The target was a bacterial HicA family toxin of a type II toxin-antitoxin system, with the sequence: MGDEYLLARMMRSKAGWGQADLERLYLSFGFDKREGGKHSVYVHPADPRQLRATVARHTSLPTGYVQTAIRLIRLLKEIQSESDP

The starting antibody Fv, numbered sequentially along each chain, was: VH: EVQLVESGGGLVQPGGSLKLSCAASGFTFSTSTMNWVRQAPGKGLEWVARIMNKSNNYDTYYADSVKDRFTISRDDSKNTAYLQMNNLKTEDTAVYYCARESLGEGVFISYWGQGTLVTVSS VL: QTVVTQEPSLTVSPGGTVTLTCGSSTGAITDQDLVNWVQQKPGQAPRGLIGSVDVRRSGTPARFSGSLLGGKAALTLSGVQPEDEAEYYCLLRDDDVWVFGGGTKLTVL

Backbone model:
């Protein structure tokens, strides 16, 4: 079960989040962390090609990183919701 | 076998209203995301509206050209999607298709109905 | 507002190879744009051929292949048949909405 509370907070306000916050969010929804140089890579096994994000290692990120995370988690939920009986 | 059947099209004057229905069978409607796509005579396909399933809070999205005039809805107990069209304009004249998203081996606009014609004319 | 651009028309001989392209006004197309290719023959409802850039829908002939090429999505038909004469639309997912290209009319001569 993903961290729905953190997701809701990010949806209400996309500013003021860092890489550590996005990592906590991605890992809570079942993304795996992969090797990256100056960034972290998060990939979900349900669809490793589409459910993939690269996050710069900063304590404060442009809002586009948060927008991407929200979009990917919504796509993950779409995929998972079709497979439920 | 998956089937989508649109109905409710017809002739209406500018400023009028119509409600289209899309009756679905052969798949689990309640978990599917549904779309309306239109095609004006002799023109290309244009996406109109999208409604997600219950797990995604039935969120709705609209093309800018129809925003605030059209409302997409669904009734999962009847396996039916709807498109309420208000304040119709001549440029809304088109065949309206209902389409299902599939999320199996890839993300598809996978199944299409045969369409229902809406004509907006004086 | 995202604009999706396709060649208005292309012509290919039977047995030939043709590549249709799909570009986005917002930049290079990636796997995350969830590109679809849809075929529509005259007087018929559209039907899906390819989703997620390169995944053939069940029943799509193997001569149809999808790819990303030079910042665009591409649909390549190898060994074109007369029945492939149709209009081909690409569409991509921009966040939670779909955006269609203008369509390519493919003529087989």
């Amino acid at each position: 079960m993903g961290d729905e509370y953190l997701l809701a907070r990010m949806m209400r306000s996309k500013a003021g989040w860092g890489q550590a916050d996005l990592e906590r969010l991605y890992l809570s929804f079942g993304f795996d962390k992969r090797e990256g140089g100056k960034h972290s890579v998060y990939v979900h096994p349900a669809d490793p090609r589409q459910l993939r994000a690269t996050v710069a290692r900063h304590t404060s990120l442009p809002t586009g990183y948060v927008q991407t995370a929200i979009r990917l988690i919504r796509l993950l939920k779409e995929i998972q919701s079709e497979s439920d009986p | 076998e998956v089937q989508l059947v649109e109905s409710g099209g017809g002739l209406v004057q500018p400023g009028g209203s119509l409600k289209l229905s899309c009756a679905a069978s052969g798949f689990t409607f309640s978990t599917s995301t549904m779309n309306w796509v239109r095609q004006a005579p002799g023109k290309g396909l244009e996406w109109v509206a999208r409604i997600m399933n219950k797990s995604n809070n039935y969120d709705t999205y609209y093309a800018d050209s129809v925003k605030d005039r059209f409302t997409i809805s669904r009734d999962d107990s009847k396996n039916t999607a709807y498109l309420q069209m208000n304040n119709l304009k001549t440029e809304d004249t088109a065949v309206y298709y209902c389409a299902r998203e599939s999320l199996g081996e890839g993300v598809f606009i996978s199944y299409w109905g045969q369409g229902t014609l809406v004509t907006v004319s004086s | 507002q995202t604009v999706v651009t396709q060649e208005p028309s292309l012509t290919v001989s039977p047995g030939g190879t043709v590549t249709l392209t799909c570009g986005s006004s917002t930049g290079a197309i990636t796997d995350q744009d969830l590109v679809n290719w849809v075929q529509q023959k005259p007087g018929q409802a559209p039907r899906g051929l390819i989703g997620s850039v390169d995944v053939r829908r069940s029943g799509t002939p193997a001569r149809f292949s999808g790819s990303l090429l030079g910042g665009k999505a591409a649909l390549t038909l190898s060994g074109v048949q007369p029945e492939d004469e149709a209009e081909y639309y690409c569409l991509l997912r921009d966040d939670d909405v779909w955006v269609f290209g203008g369509g390519t009319k493919l003529t087989v001569l």

All structures and changes in binding described here were predicted by computation, and none was confirmed experimentally.

Heavy-chain G104P gave a worse predicted binder than the starting design, which remained the incumbent. The glycine, in CDR-H3, had only grazed target E82. Proline restricts the backbone and lacks an amide hydrogen, so it may have disturbed the loop, but the candidate could not be placed reliably enough for contacts to explain the result.

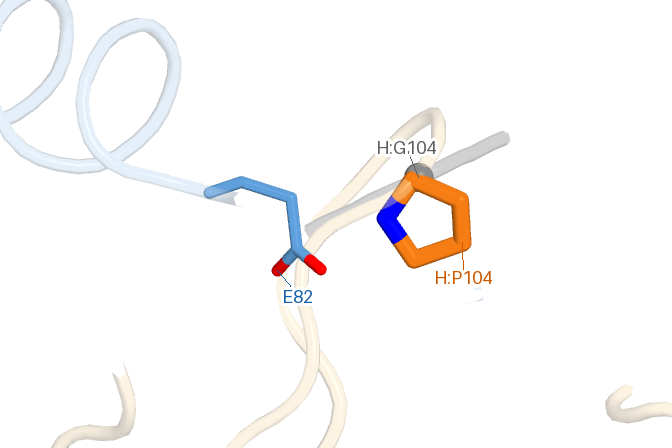
Heavy-chain G104P beside target E82, with the old side chain in gray, the new in orange and target residues in blue. Only one of the repeated predictions is pictured each time, with dashes for its possible hydrogen bonds; the description keeps to bonds found in a majority of the models.

With heavy-chain F108Y, computed affinity was higher, and this candidate became the incumbent. The CDR-H3 phenylalanine had made no lasting contact with the target, whereas tyrosine hydrogen-bonded to target Q50. The added hydroxyl probably gave the ring a way to engage this polar loop residue. Heavy-chain T31 and G104 also gained hydrogen bonds to target E82.

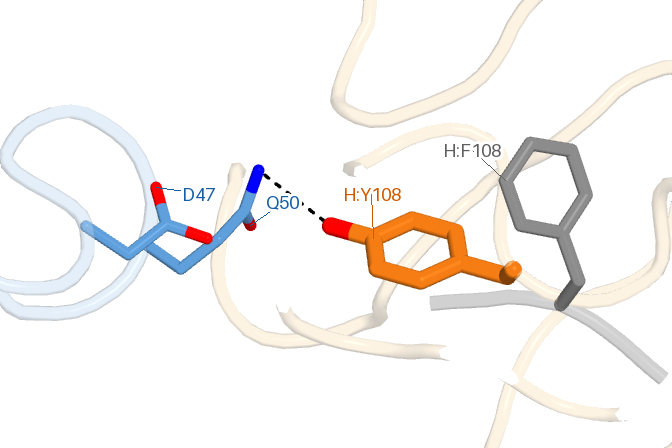
Heavy-chain F108Y with target D47 and Q50.

For heavy-chain E101R, binding was expected to fall, and the substitution was set aside. The CDR-H3 glutamate had lain near the like charge of target E78, and arginine instead formed a salt bridge with target E82. That exchange looked favorable in isolation, but heavy-chain T31 lost its hold on E82 and heavy-chain L103 no longer rested against E78, which may have outweighed it.

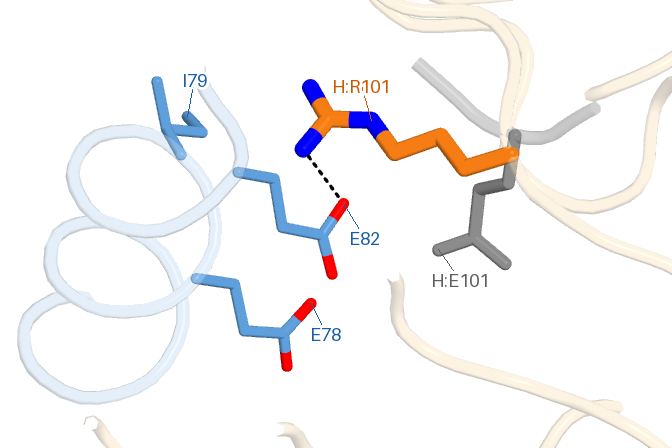
Heavy-chain E101R with target E78, I79 and E82.

Carrying heavy-chain L103F and light-chain Q32R, the Fv was predicted to bind less readily, and neither was kept. In CDR-H3, phenylalanine extended the leucine's packing from target E78 and I79 to E82 but lost the backbone hydrogen bond to E82. In CDR-L1, arginine gave up a hydrogen bond to the backbone of target Q50 and brought positive charge near target R71. Either substitution could have been responsible.

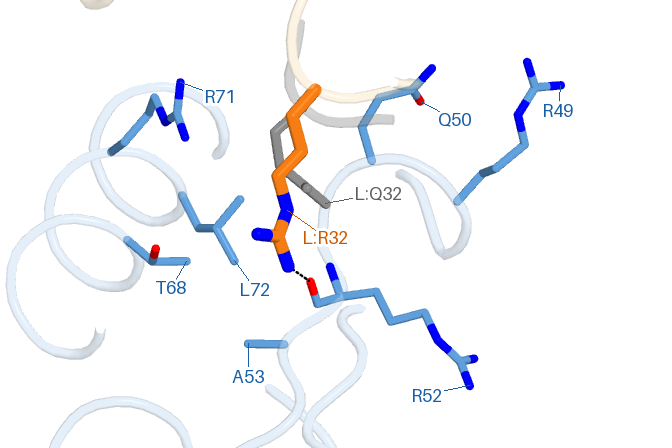
Light-chain Q32R with target R49, Q50, R52, A53, T68, R71 and L72.

Light-chain S52R seemed to help modelled binding and was carried forward. The CDR-L2 serine had hydrogen-bonded to target Q50 and, through its backbone, to target R49. Arginine instead lay against target D47 and formed a salt bridge with it, suggesting that a long cationic side chain suited the acidic part of this loop. Heavy-chain S102 also gained a hydrogen bond to target E82.

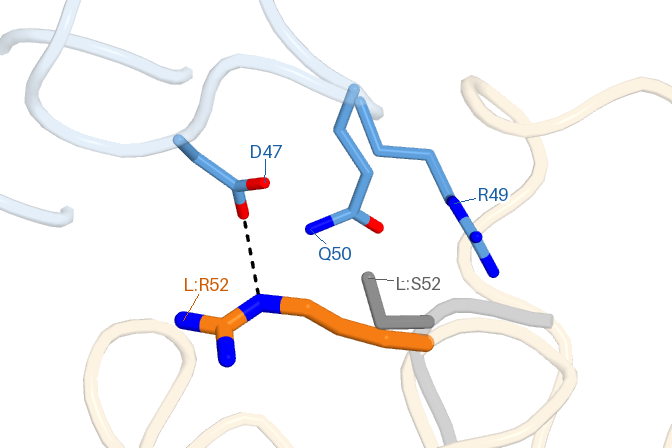
Light-chain S52R with target D47, R49 and Q50.

Heavy-chain T31N brought no appreciable change in predicted binding, so the incumbent stood. Like threonine, the CDR-H1 asparagine touched target E82 and hydrogen-bonded to its backbone, and it also reached the backbone of target D84. Loss of the bond between heavy-chain S102 and target E82 may have offset that gain.

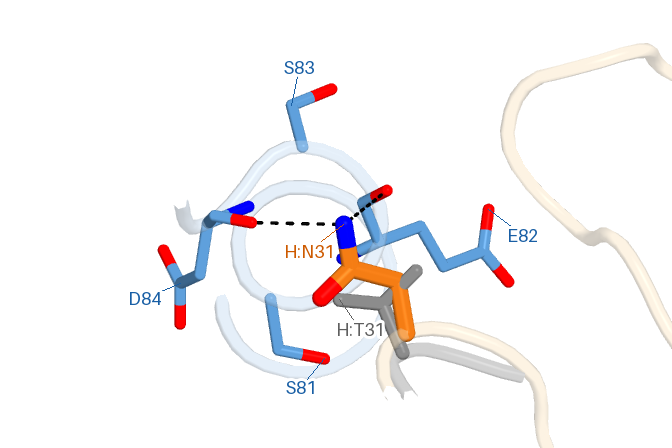
Heavy-chain T31N with target S81, E82, S83 and D84.

The heavy-chain N56I candidate had a computed affinity similar to the incumbent's and was not adopted. In CDR-H2, a hydrogen bond to target S81 gave way to packing against target E78 and S81. The position apparently accepted either a polar or a nonpolar contact with this helix.

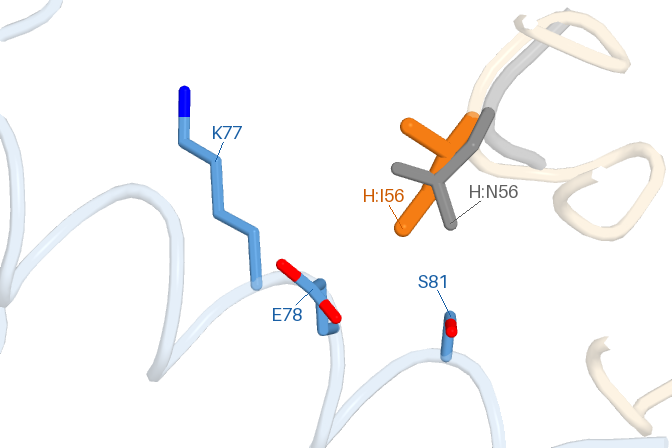
Heavy-chain N56I with target K77, E78 and S81.

For heavy-chain N56F together with heavy-chain G104K, binding was expected to rise, and both entered the incumbent. Phenylalanine traded the hydrogen bond to target S81 for broad contact with R74, K77, E78 and S81, a helical surface whose long side chains could support a ring. Lysine kept the glycine's backbone hydrogen bond to target E82, bonded to that residue's backbone, lay against I79 and E82, and formed a salt bridge with D84. Both substitutions enlarged the interface, and this comparison could not divide the credit.

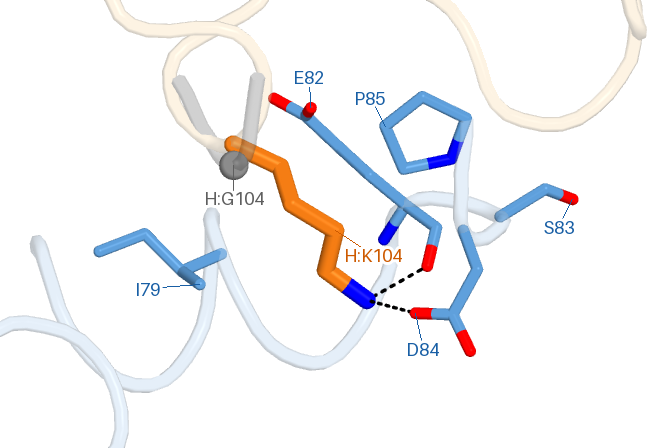
Heavy-chain G104K with target I79, E82, S83, D84 and P85.

Bearing heavy-chain Y108F and light-chain L34F, the Fv was modelled as binding less readily, and the pair was dropped. Removing the tyrosine hydroxyl removed its hydrogen bond to target Q50, while the larger CDR-L1 residue kept contact with Q50 and added target L75. The decline agreed with the earlier advantage of tyrosine, although a cost from L34F could not be excluded.

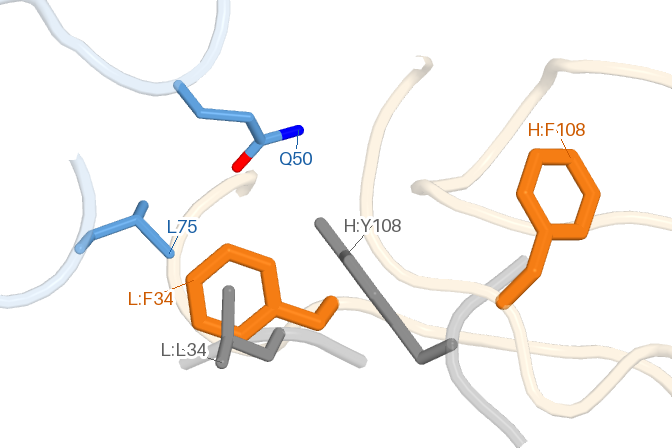
Light-chain L34F and heavy-chain Y108F with target Q50 and L75.

Heavy-chain R50F combined with light-chain R93S appeared to hurt predicted binding severely and was rejected. These arginines, in CDR-H2 and CDR-L3, had each formed a salt bridge with target E78. Phenylalanine only brushed target R71 and R74, serine hydrogen-bonded to R71, and the Fv sat differently on the toxin. Charge pairing around E78 therefore probably anchored the complex, though neither arginine was replaced alone.

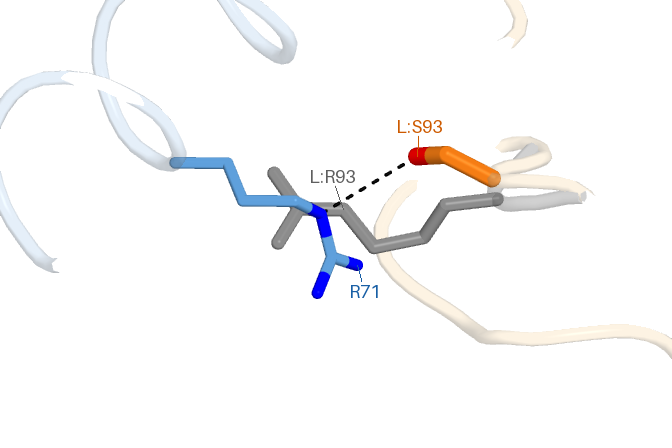
Light-chain R93S near target R71, with the old binder superimposed on the new pose.

Heavy-chain Y108T with light-chain R52E gave a far worse predicted binder, leaving the incumbent in place. Threonine, much shorter than tyrosine, lost the hydrogen bond to target Q50 and found no stable partner. Glutamate touched Q50 but set a negative charge beside target D47, where arginine had formed a salt bridge. Repulsion plausibly compounded the loss of these polar contacts.

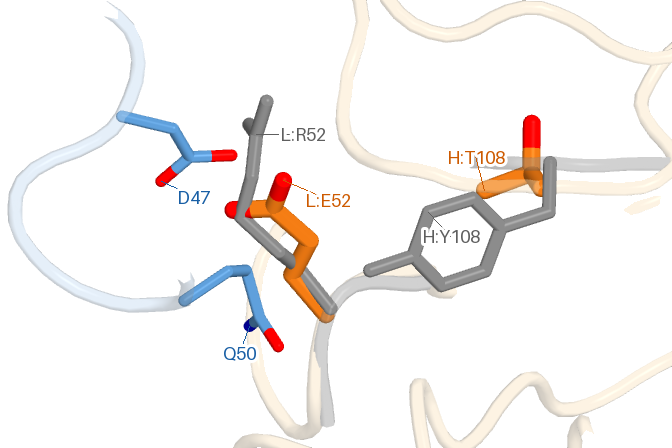
Light-chain R52E and heavy-chain Y108T with target D47 and Q50.

With heavy-chain S102R, computed affinity was similar, and serine was retained. The CDR-H3 serine had hydrogen-bonded to target E82, whereas arginine merely lay against it. No salt bridge formed despite the opposite charges, perhaps explaining why the larger residue offered no advantage.

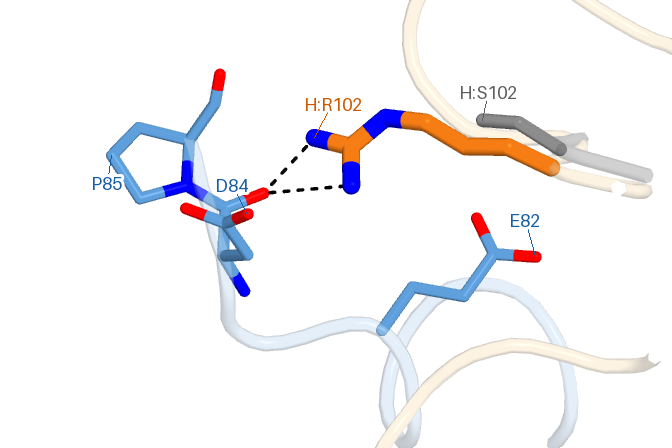
Heavy-chain S102R with target E82, D84 and P85.

For heavy-chain K104V, binding was expected to hold, and the incumbent was unchanged. Valine preserved packing against target I79 and E82 but lost the hydrogen bonds to E82 and the salt bridge with D84. The lysine's charge thus appeared dispensable, and the earlier joint gain may have owed more to packing here or at heavy-chain F56.

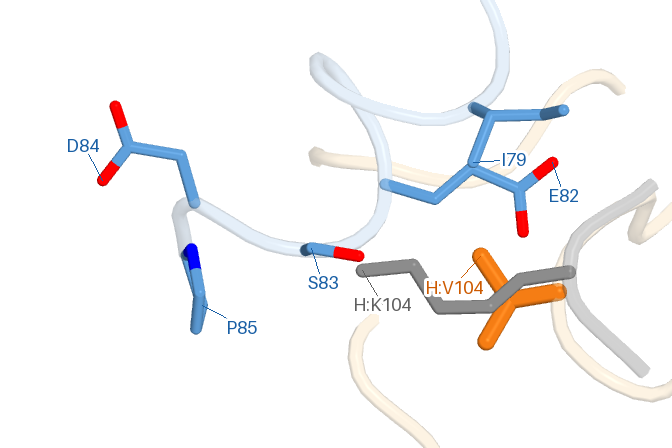
Heavy-chain K104V with target I79, E82, S83, D84 and P85.

Once given heavy-chain T28A and F56V, the Fv was predicted to bind less readily, so both were discarded. Alanine in CDR-H1 lost the threonine's contact with target S83, and valine only skimmed target K77 and S81 where phenylalanine had also covered R74 and E78. Reduced coverage of the helix was a plausible cause, but it was not separated from the effect of T28A.

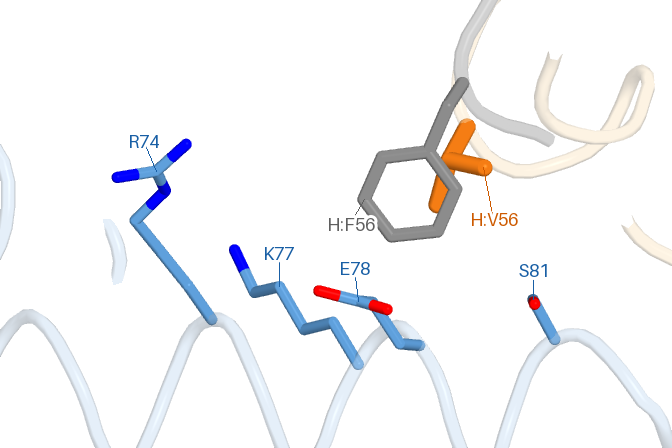
Heavy-chain F56V with target R74, K77, E78 and S81.

Heavy-chain L103K paired with light-chain R52Y seemed to hurt modelled binding and was not carried forward. Lysine formed salt bridges with target E78 and E82 but lost the backbone hydrogen bond to E82. Tyrosine replaced the salt bridge to target D47 with hydrogen bonds and wider packing along that loop. The cost may have come from stripping water from a lysine beside nonpolar target I79, from losing the charge pair at D47, or from both.

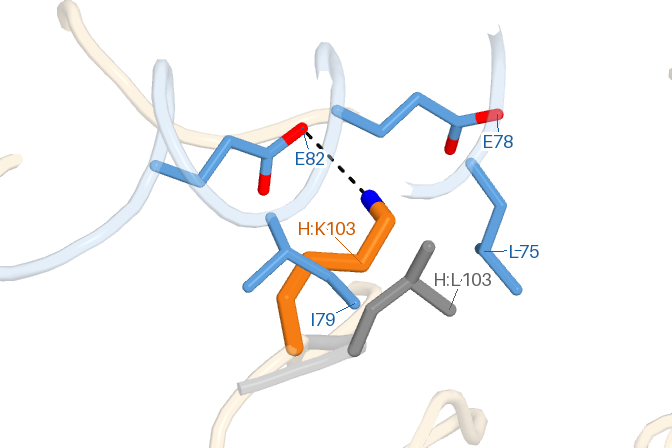
Heavy-chain L103K with target L75, E78, I79 and E82.

Heavy-chain T31S left predicted binding essentially unchanged, and threonine stayed. Serine reproduced the contact with target E82 and the hydrogen bonds to the side chain and backbone of target S83. The threonine's methyl group therefore appeared to contribute little.

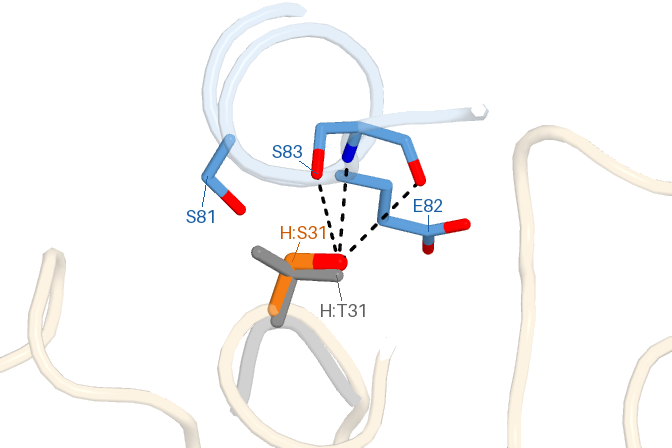
Heavy-chain T31S with target S81, E82 and S83.

The computed affinity of heavy-chain L103I was close to that of the incumbent, which was kept. Isoleucine, like leucine, rested against target E78 and I79 and hydrogen-bonded through its backbone to target E82. The site seemed indifferent to where an aliphatic side chain of this size branched.

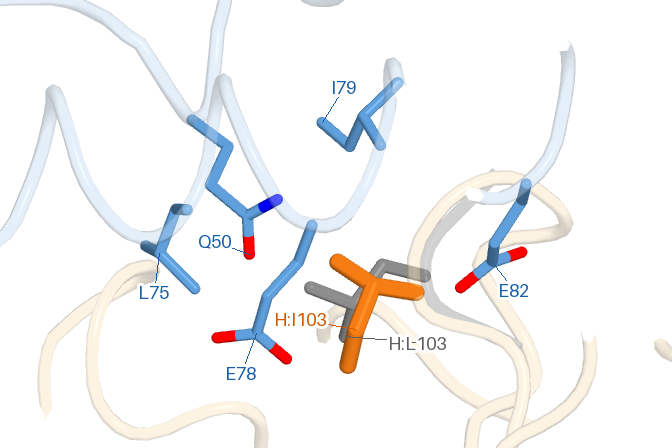
Heavy-chain L103I with target Q50, L75, E78, I79 and E82.

For heavy-chain M52R, binding was expected to fall, and methionine was retained. The CDR-H2 arginine kept the contact with target E78 and added a salt bridge, but it also approached the positive charge of target R74, and heavy-chain T31 lost its hydrogen bonds to target S83. With E78 already paired to heavy-chain R50 and light-chain R93, another cation may have brought more repulsion than attraction.

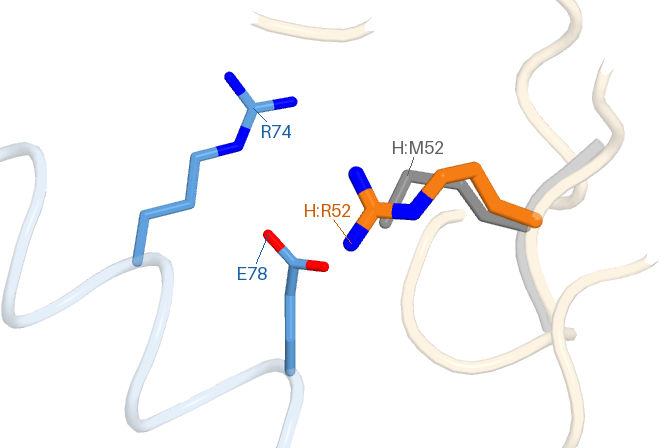
Heavy-chain M52R with target R74 and E78.

The best design overall combined heavy-chain N56F, G104K and F108Y with light-chain S52R. It was predicted to bind far better than the starting design, with moderate confidence in the modelled interface. Its sequence was: VH: EVQLVESGGGLVQPGGSLKLSCAASGFTFSTSTMNWVRQAPGKGLEWVARIMNKSFNYDTYYADSVKDRFTISRDDSKNTAYLQMNNLKTEDTAVYYCARESLKEGVYISYWGQGTLVTVSS VL: QTVVTQEPSLTVSPGGTVTLTCGSSTGAITDQDLVNWVQQKPGQAPRGLIGRVDVRRSGTPARFSGSLLGGKAALTLSGVQPEDEAEYYCLLRDDDVWVFGGGTKLTVL

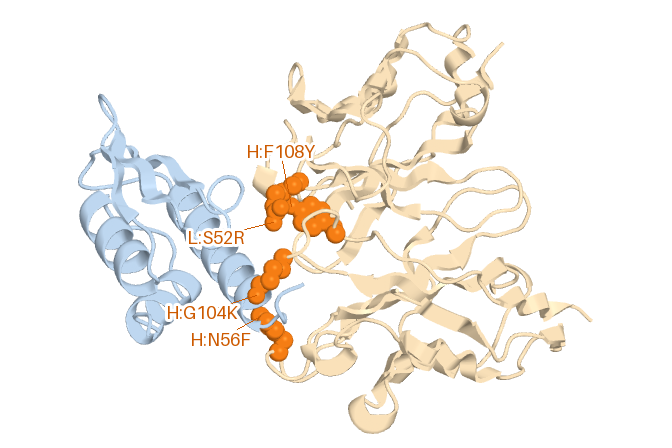
The final complex, with the target in pale blue, the binder in pale orange and side chains differing from the start as orange spheres.

Taken together, the predictions favored a binder that engaged both the target helix around E78 and the target loop from D47 to Q50. On the helix, they favored arginines at heavy-chain 50 and light-chain 93 to pair with E78, leucine or isoleucine at heavy-chain 103, and an aromatic ring at heavy-chain 56 alongside a residue at heavy-chain 104, lysine or valine, able to lie against I79. On the loop, they favored arginine at light-chain 52 for D47 and tyrosine at heavy-chain 108 for Q50, while light-chain D31 and D54 paired with target R49 but were never varied. Heavy-chain 31 and 102 tolerated the other polar residues tried.

The predictions argued against proline at heavy-chain 104 and extra arginines at heavy-chain 52 or 101. From paired substitutions, they argued most strongly against removing the arginines around target E78, or placing an acid beside target D47 while giving up the tyrosine's bond to Q50. A new salt bridge was not enough when it came with a nearby like charge or displaced neighboring contacts.